The target was the B3 domain-containing protein At1g16640-like from Chenopodium quinoa.

Target sequence: MPEEGQTWFTVMINYEKQYELFVPERISKLFRRSREDVRVYRGDSTRIYQFKWNKIRDKSGIEIYFKEGWYDFVKDNSIEAGDILDLLYMGDGAFKVLIWRDGKDITSEFIEISSDSSVETEPKDNDAEREKAELNYTRHSR

Starting minibinder: NLTRKEARRFLRFYKKAKKRIREMKESGESSPEKIEEAEAKLNRLAEQFRDMFEEEGYDELVEELKELMAQ

Predicted starting complex, target first:
């Protein structure tokens, strides 16, 4: 779904990117001179993660990245290595994030996070996972 | 920088995503609008990874992704 005035960037999460996420210059230049913070949220969730961005200055120039506060978002949304994130810059320091895993948009599977529900709250789409587990039962039966 | 291993992982992801969308169409439980939205999102994601493959010089993977996107 396109959003007006927005620029997407996409990242495949690895171990390091769970803790630090670098923002492409084409996007960071849109906010780094006018804001000290960013707001990140998953899909259409009302939960906002607000934190300060960081910069590293080296001989190649200036790099902008998320660090403190970013892992809270990663952890609360159970983002794992191998996941793919689409980060849509909405303007005014805001990023809308879509989460993909195993060929599926799993963004809406985290509807209203009330502490520790990532394992127990099974969206309807998880029926396939349970059926796969049942089909594979023969190898793990005790 | 996207590694070659990550690029191949994306190709596997993309194949699964295409299969899931095909299943959505076959089940009839999803509206045409939802299917179009899922396809548009996946296409935008694939375009970004294709650009990353090109930037890294993974020519074989670029061609494979292009073939998958054309299906």
């Amino acid at each position: 779904m396109p959003e007006e005035g927005q620029t997407w960037f996409t990242v495949m999460i690895n171990y390091e990117k769970q803790y630090e996420l670098f923002v492409p210059e084409r996007i960071s230049k849109l906010f780094r001179r006018s804001r000290e913070d960013v707001r990140v949220y998953r899909g259409d969730s009302t939960r906002i993660y607000q934190f300060k961005w960081n910069k590293i200055r080296d001989k190649s120039g200036i790099e902008i990245y998320f660090k403190e506060g970013w892992y809270d978002f990663v952890k609360d949304n159970s983002i794992e290595a191998g996941d793919i994130l689409d980060l849509l810059y909405m303007g005014d320091g805001a990023f809308k994030v879509l989460i993909w895993r195993d060929g599926k948009d799993i963004t809406s599977e985290f509807i209203e996070i009330s502490s520790d529900s990532s394992v127990e709250t099974e969206p309807k789409d998880n029926d396939a996972e349970r059926e796969k587990a049942e089909l594979n039962y023969t190898r793990h039966s005790r | 920088n996207l590694t070659r291993k990550e690029a191949r992982r994306f190709l596997r992801f993309y194949k699964k995503a295409k299969k899931r969308i095909r299943e959505m169409k076959e089940s009839g439980e999803s509206s045409p609008e939802k299917i179009e939205e899922a396809e548009a999102k996946l296409n935008r994601l694939a375009e970004q990874f294709r650009d990353m493959f090109e930037e890294e010089g993974y020519d074989e993977l670029v061609e494979e992704l292009k073939e998958l996107m054309a299906q």

All structures, and all verdicts on whether an edit strengthened, weakened or preserved binding, were computed rather than measured.

The first mutant combined R9M and R20Y in the binder's first helix and was expected to help. M9 kept the arginine's contact with target M12 but lost G82. Y20 exchanged a hydrogen bond to the backbone of target D102 for packing against loop residues G103 and K104. Less polar side chains may have suited these surfaces, although neither edit could be credited alone. This mutant became the baseline.

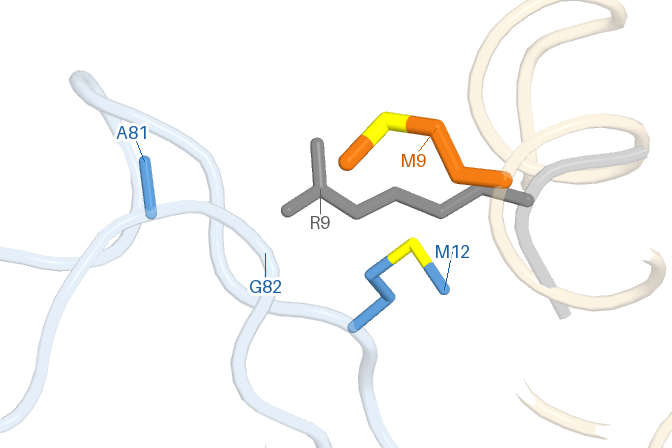
R9M beside target M12 and G82, with the old side chain gray, the new one orange and target residues blue. In every panel, a dashed line is a polar contact in that particular model; the discussion ignores those that don't recur across predictions.

Adding A17R and M52H was expected to hurt badly, and the binder could not be placed reliably. In the baseline, binder A17 lay against target G103, while M52, in the second helix, only grazed target T10. Glycine lets a helix approach closely, so there may have been no room for arginine.

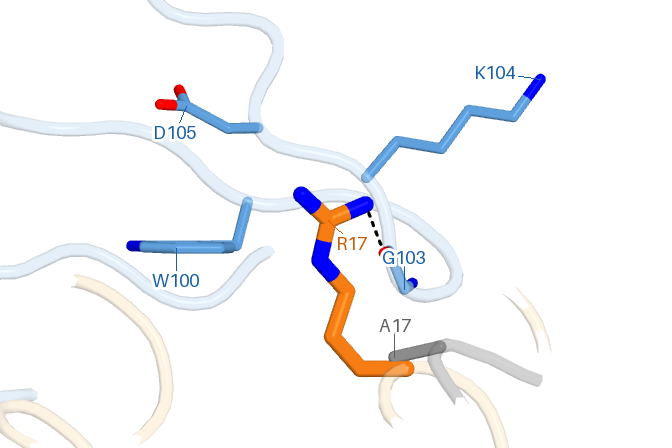
A17R with target W100, G103, K104 and D105.

F13E with Y20F was expected to do severe harm and gave no dependable model of the complex. Binder F13 had covered target I84, W100 and the loop from R101 to G103. Replacing that ring with a charge was probably more disruptive than removing the hydroxyl of binder Y20.

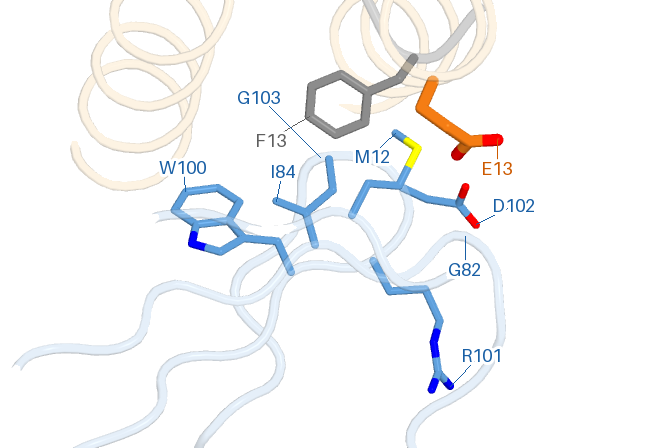
F13E with target I84 and W100 through G103.

The pair Y20W and K41Q was expected to hurt greatly. The binder shifted, and its W20 lay against target K104 and D105, no longer touching G103. In the second helix, Q41 still met target W100, but a neutral amide could not reproduce the lysine's salt bridge to target D105. Either the bulkier ring or the missing charge could have been responsible.

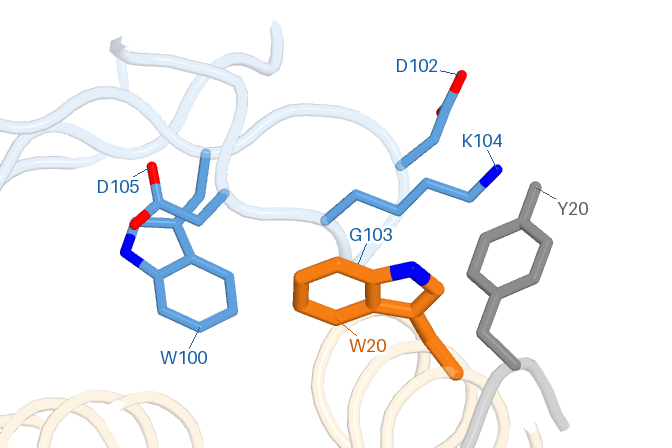
Y20W with target G103, K104 and D105.

When F13E was paired with R44H, the expected harm was large. Binder E13 hydrogen-bonded to the backbone of target D102 and G103, but gave up the ring's contacts with I84, W100 and R101 and brought its negative charge near that of D102. Binder H44 stayed on target W8, and binder A17 and L42 gained contact with target W100. Both F13E mutants thus suggested that this patch favored a hydrophobic ring over an acid.

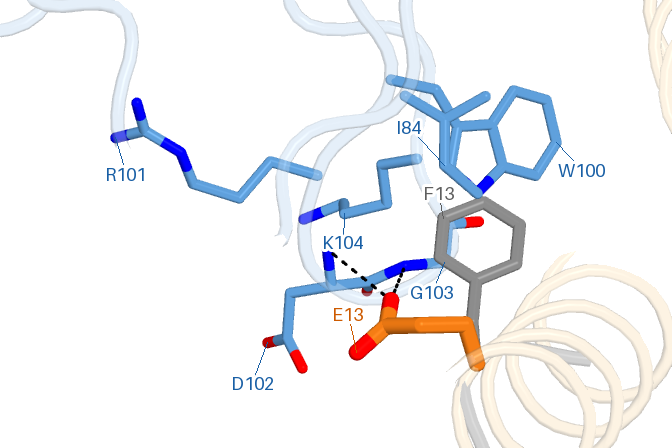
F13E with target I84, W100, D102 and G103.

Together, A17L and F49Y were expected to hurt substantially, leaving the binding arrangement uncertain. Binder F49, in the second helix, had rested on target T10, M12 and I84. An added hydroxyl might have been costly to bury on that largely nonpolar strand surface, and leucine might have crowded target G103.

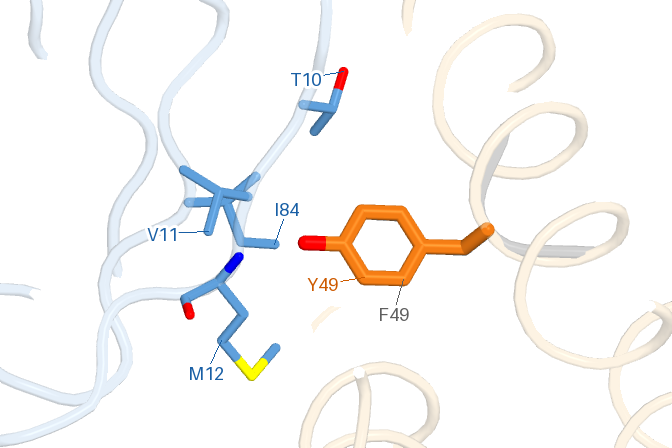
F49Y, overlaid on the baseline pose, with target T10, M12 and I84.

The mutant carrying F10M and Y20F was expected to hurt. Binder position 10 switched from target I84 to M12, and F20 touched target K104 but not G103. Elsewhere, binder Q48 gained target W8 and binder F49 lost target M12. Replacing a rigid ring with flexible methionine may have loosened the hydrophobic packing, but its effect could not be separated from that of Y20F.

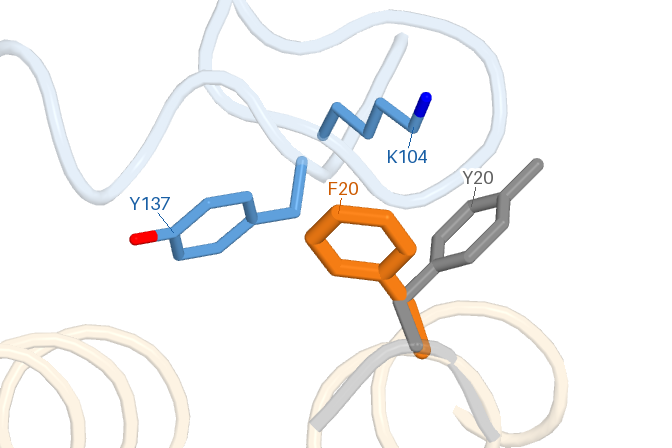
Y20F near target K104 and Y137, with the baseline binder overlaid on the mutant pose.

E6I and R44F were expected to hurt considerably. In the first helix, I6 still touched target M12 but could not make the glutamate's hydrogen bond to N14. Binder F44 remained against target W8, and binder L42 gained target W100. Since packing persisted at both edited sites, the lost polar groups were a plausible cause.

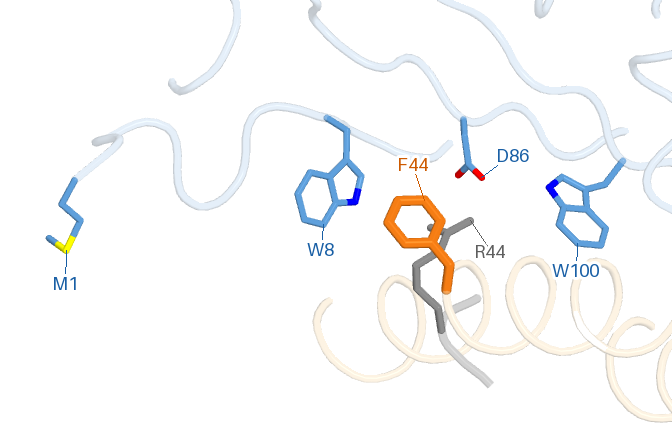
R44F with target M1, W8, D86 and W100.

Heavy harm was expected from A17Q with R44N, for which no trustworthy placement emerged. Glutamine enlarged the side chain facing target G103, while asparagine removed the length and positive charge that can suit arginine to a ring such as target W8. Either might have unsettled the interface.

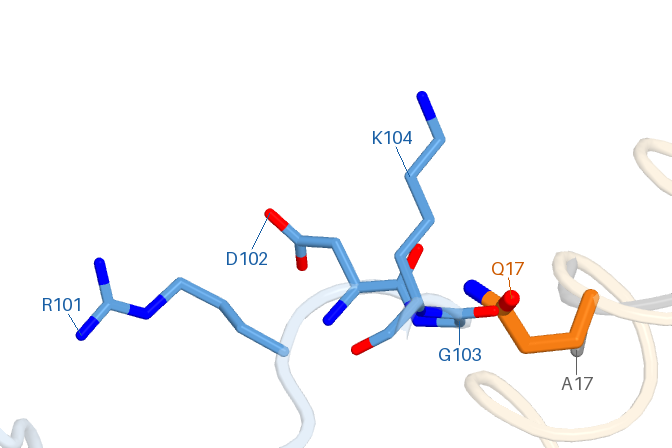
A17Q, overlaid on the baseline pose, with target R101 through K104.

Combining Y20D with K41Y was expected to hurt sharply, and the binder's position was unresolved. The edits removed the ring lying on target G103 and K104 and the lysine paired with target D105. They also made the binder more negative beside an aspartate-bearing loop, which may have caused repulsion.

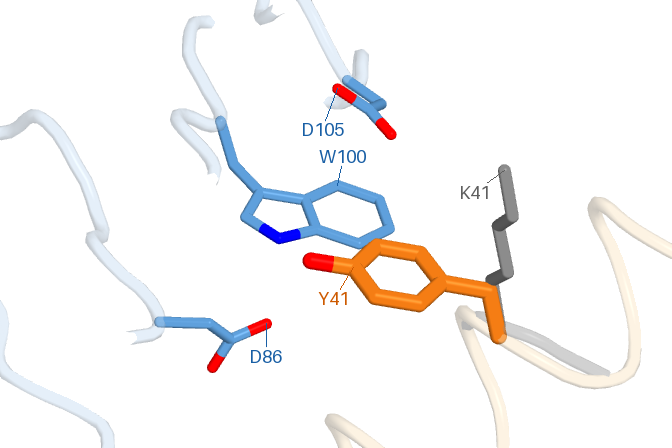
K41Y, overlaid on the baseline pose, with target D86, W100 and D105.

E6D plus A17V was expected to hurt severely, with no reliable complex to inspect. Aspartate may have been too short to reach target M12 and N14 as glutamate had. Valine, like every larger residue tried at binder position 17, may have obstructed the approach to target G103, although each came with a second edit.

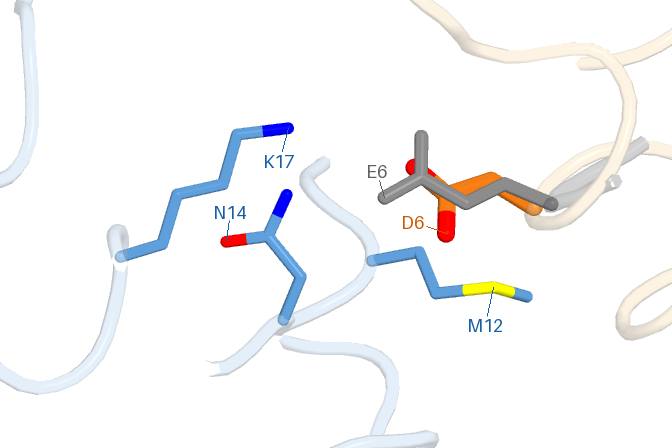
E6D, overlaid on the baseline pose, with target M12, N14 and K17.

N1S and L45I were expected to help. In the second helix, I45 kept the baseline leucine's contacts with target T10 and W100 and added D86. Nearby, binder Q48 gained a hydrogen bond to the backbone of target W8 and packing against F9. Binder S1 only brushed target K17 and R142, where asparagine had lacked a lasting partner. A better fit against the strands was therefore the likelier, though unproven, explanation. Both edits entered the baseline.

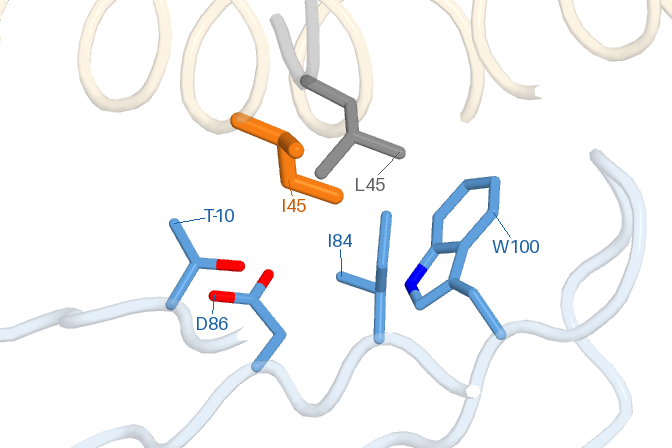
L45I with target T10, I84, D86 and W100.

The combination of K18R and A38T was expected to help, and it became the baseline. Binder position 18, in the first helix, made no persistent target contact with either side chain. Position 38, in the second, went from none to a glancing touch on target W100. These contacts did not explain the gain.

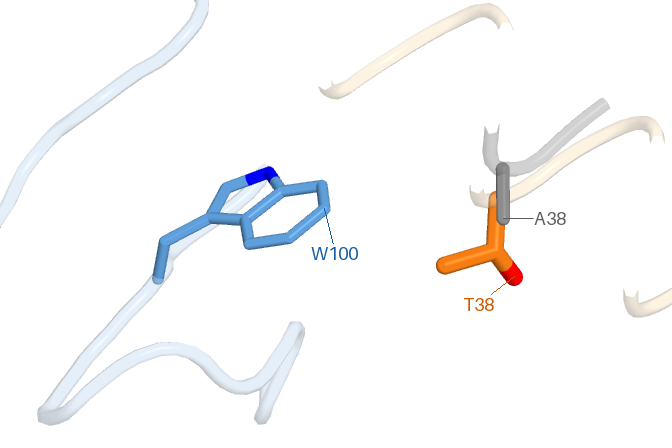
A38T with target W100.

The reversion I45L, made with Q48L, was expected to hurt. Binder I45 touched target D86 and W100 in this baseline, whereas L45 touched T10 and W100. Binder L48 stayed against target T10 but lost the glutamine's hydrogen bond to its backbone, along with the contact with W8. Binder L42 and F49 also parted from target W100 and T10, respectively, suggesting a looser fit along the second helix.

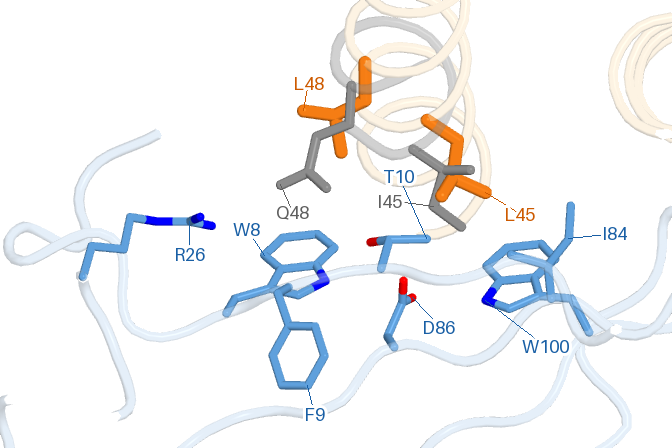
I45L and Q48L with target W8, T10, D86 and W100.

E6P with K41F was expected to do great harm. Binder P6 lost the hydrogen bond to target N14 and scarcely reached M12, and proline may also have strained the helix. Binder F41 lay on target L98 and W100 but forfeited the salt bridge to D105. Binder L42, I45 and F49 each lost a contact too. A new salt bridge from binder R44 to target D86 and a hydrogen bond from binder Q48 to target T10 apparently did not compensate.

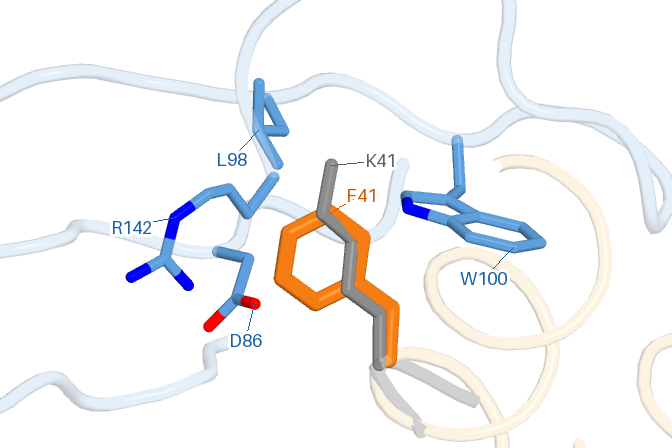
K41F near target D86, L98 and W100, with the baseline binder overlaid on the mutant pose.

Introducing L42M and Q48M was expected to hurt. Binder M42 kept the contact with target W100, while M48 spread over target W8, F9 and T10 without the backbone hydrogen bond. Binder F13 and T38 gained packing on target R101 and W100, respectively. As with Q48L, the missing hydrogen bond was a plausible cause, though neither mutant isolated it.

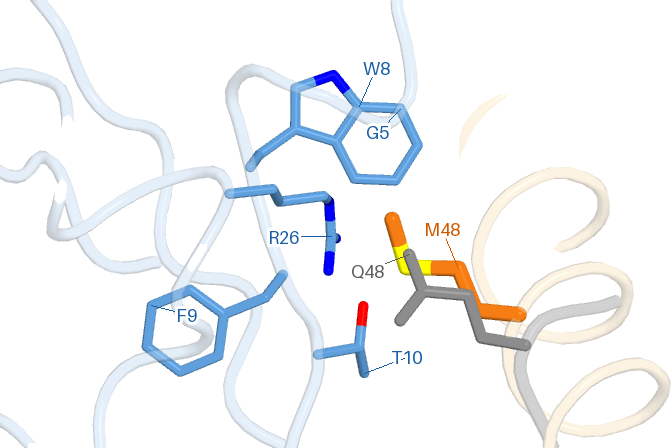
Q48M with target W8, F9 and T10.

The best design overall carried N1S, R9M, K18R, R20Y, A38T and L45I. Together these edits were expected to help greatly relative to the start, and the interface was predicted with confidence.

Final sequence: SLTRKEARMFLRFYKKARKYIREMKESGESSPEKIEETEAKLNRIAEQFRDMFEEEGYDELVEELKELMAQ

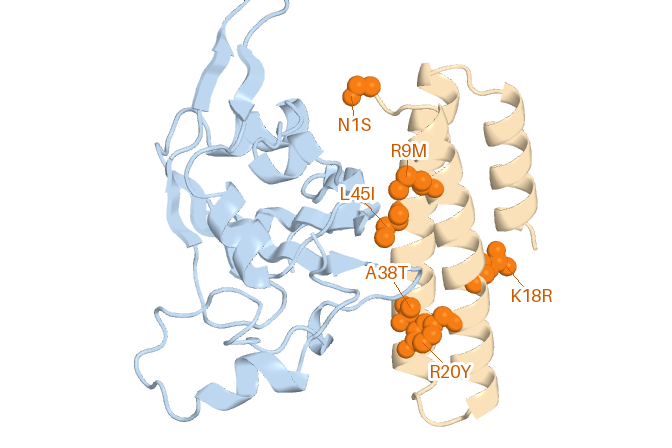
The final complex, with the target pale blue, the binder pale orange and side chains differing from the start as orange spheres.

The predictions favored a binder with a hydrophobic center: F10, F13 and F49 around target I84, M9 and F49 on target M12, and F13, L42 and I45 on target W100. Along the target's D102 to K104 loop, they favored a small residue at binder position 17 and tyrosine at 20. Polar side chains bordered this center, with binder E6 hydrogen-bonded to target N14, binder Q48 to the backbone of target T10, and binder K16, K41 and R44 paired with target D102, D105 and E4, respectively.

Because edits came in pairs, these individual preferences remained inferences. The predictions most consistently disfavored binders that enlarged A17, put an acid at position 13, removed the positive charge at 41 or 44, or replaced the hydrogen-bonding E6 or Q48.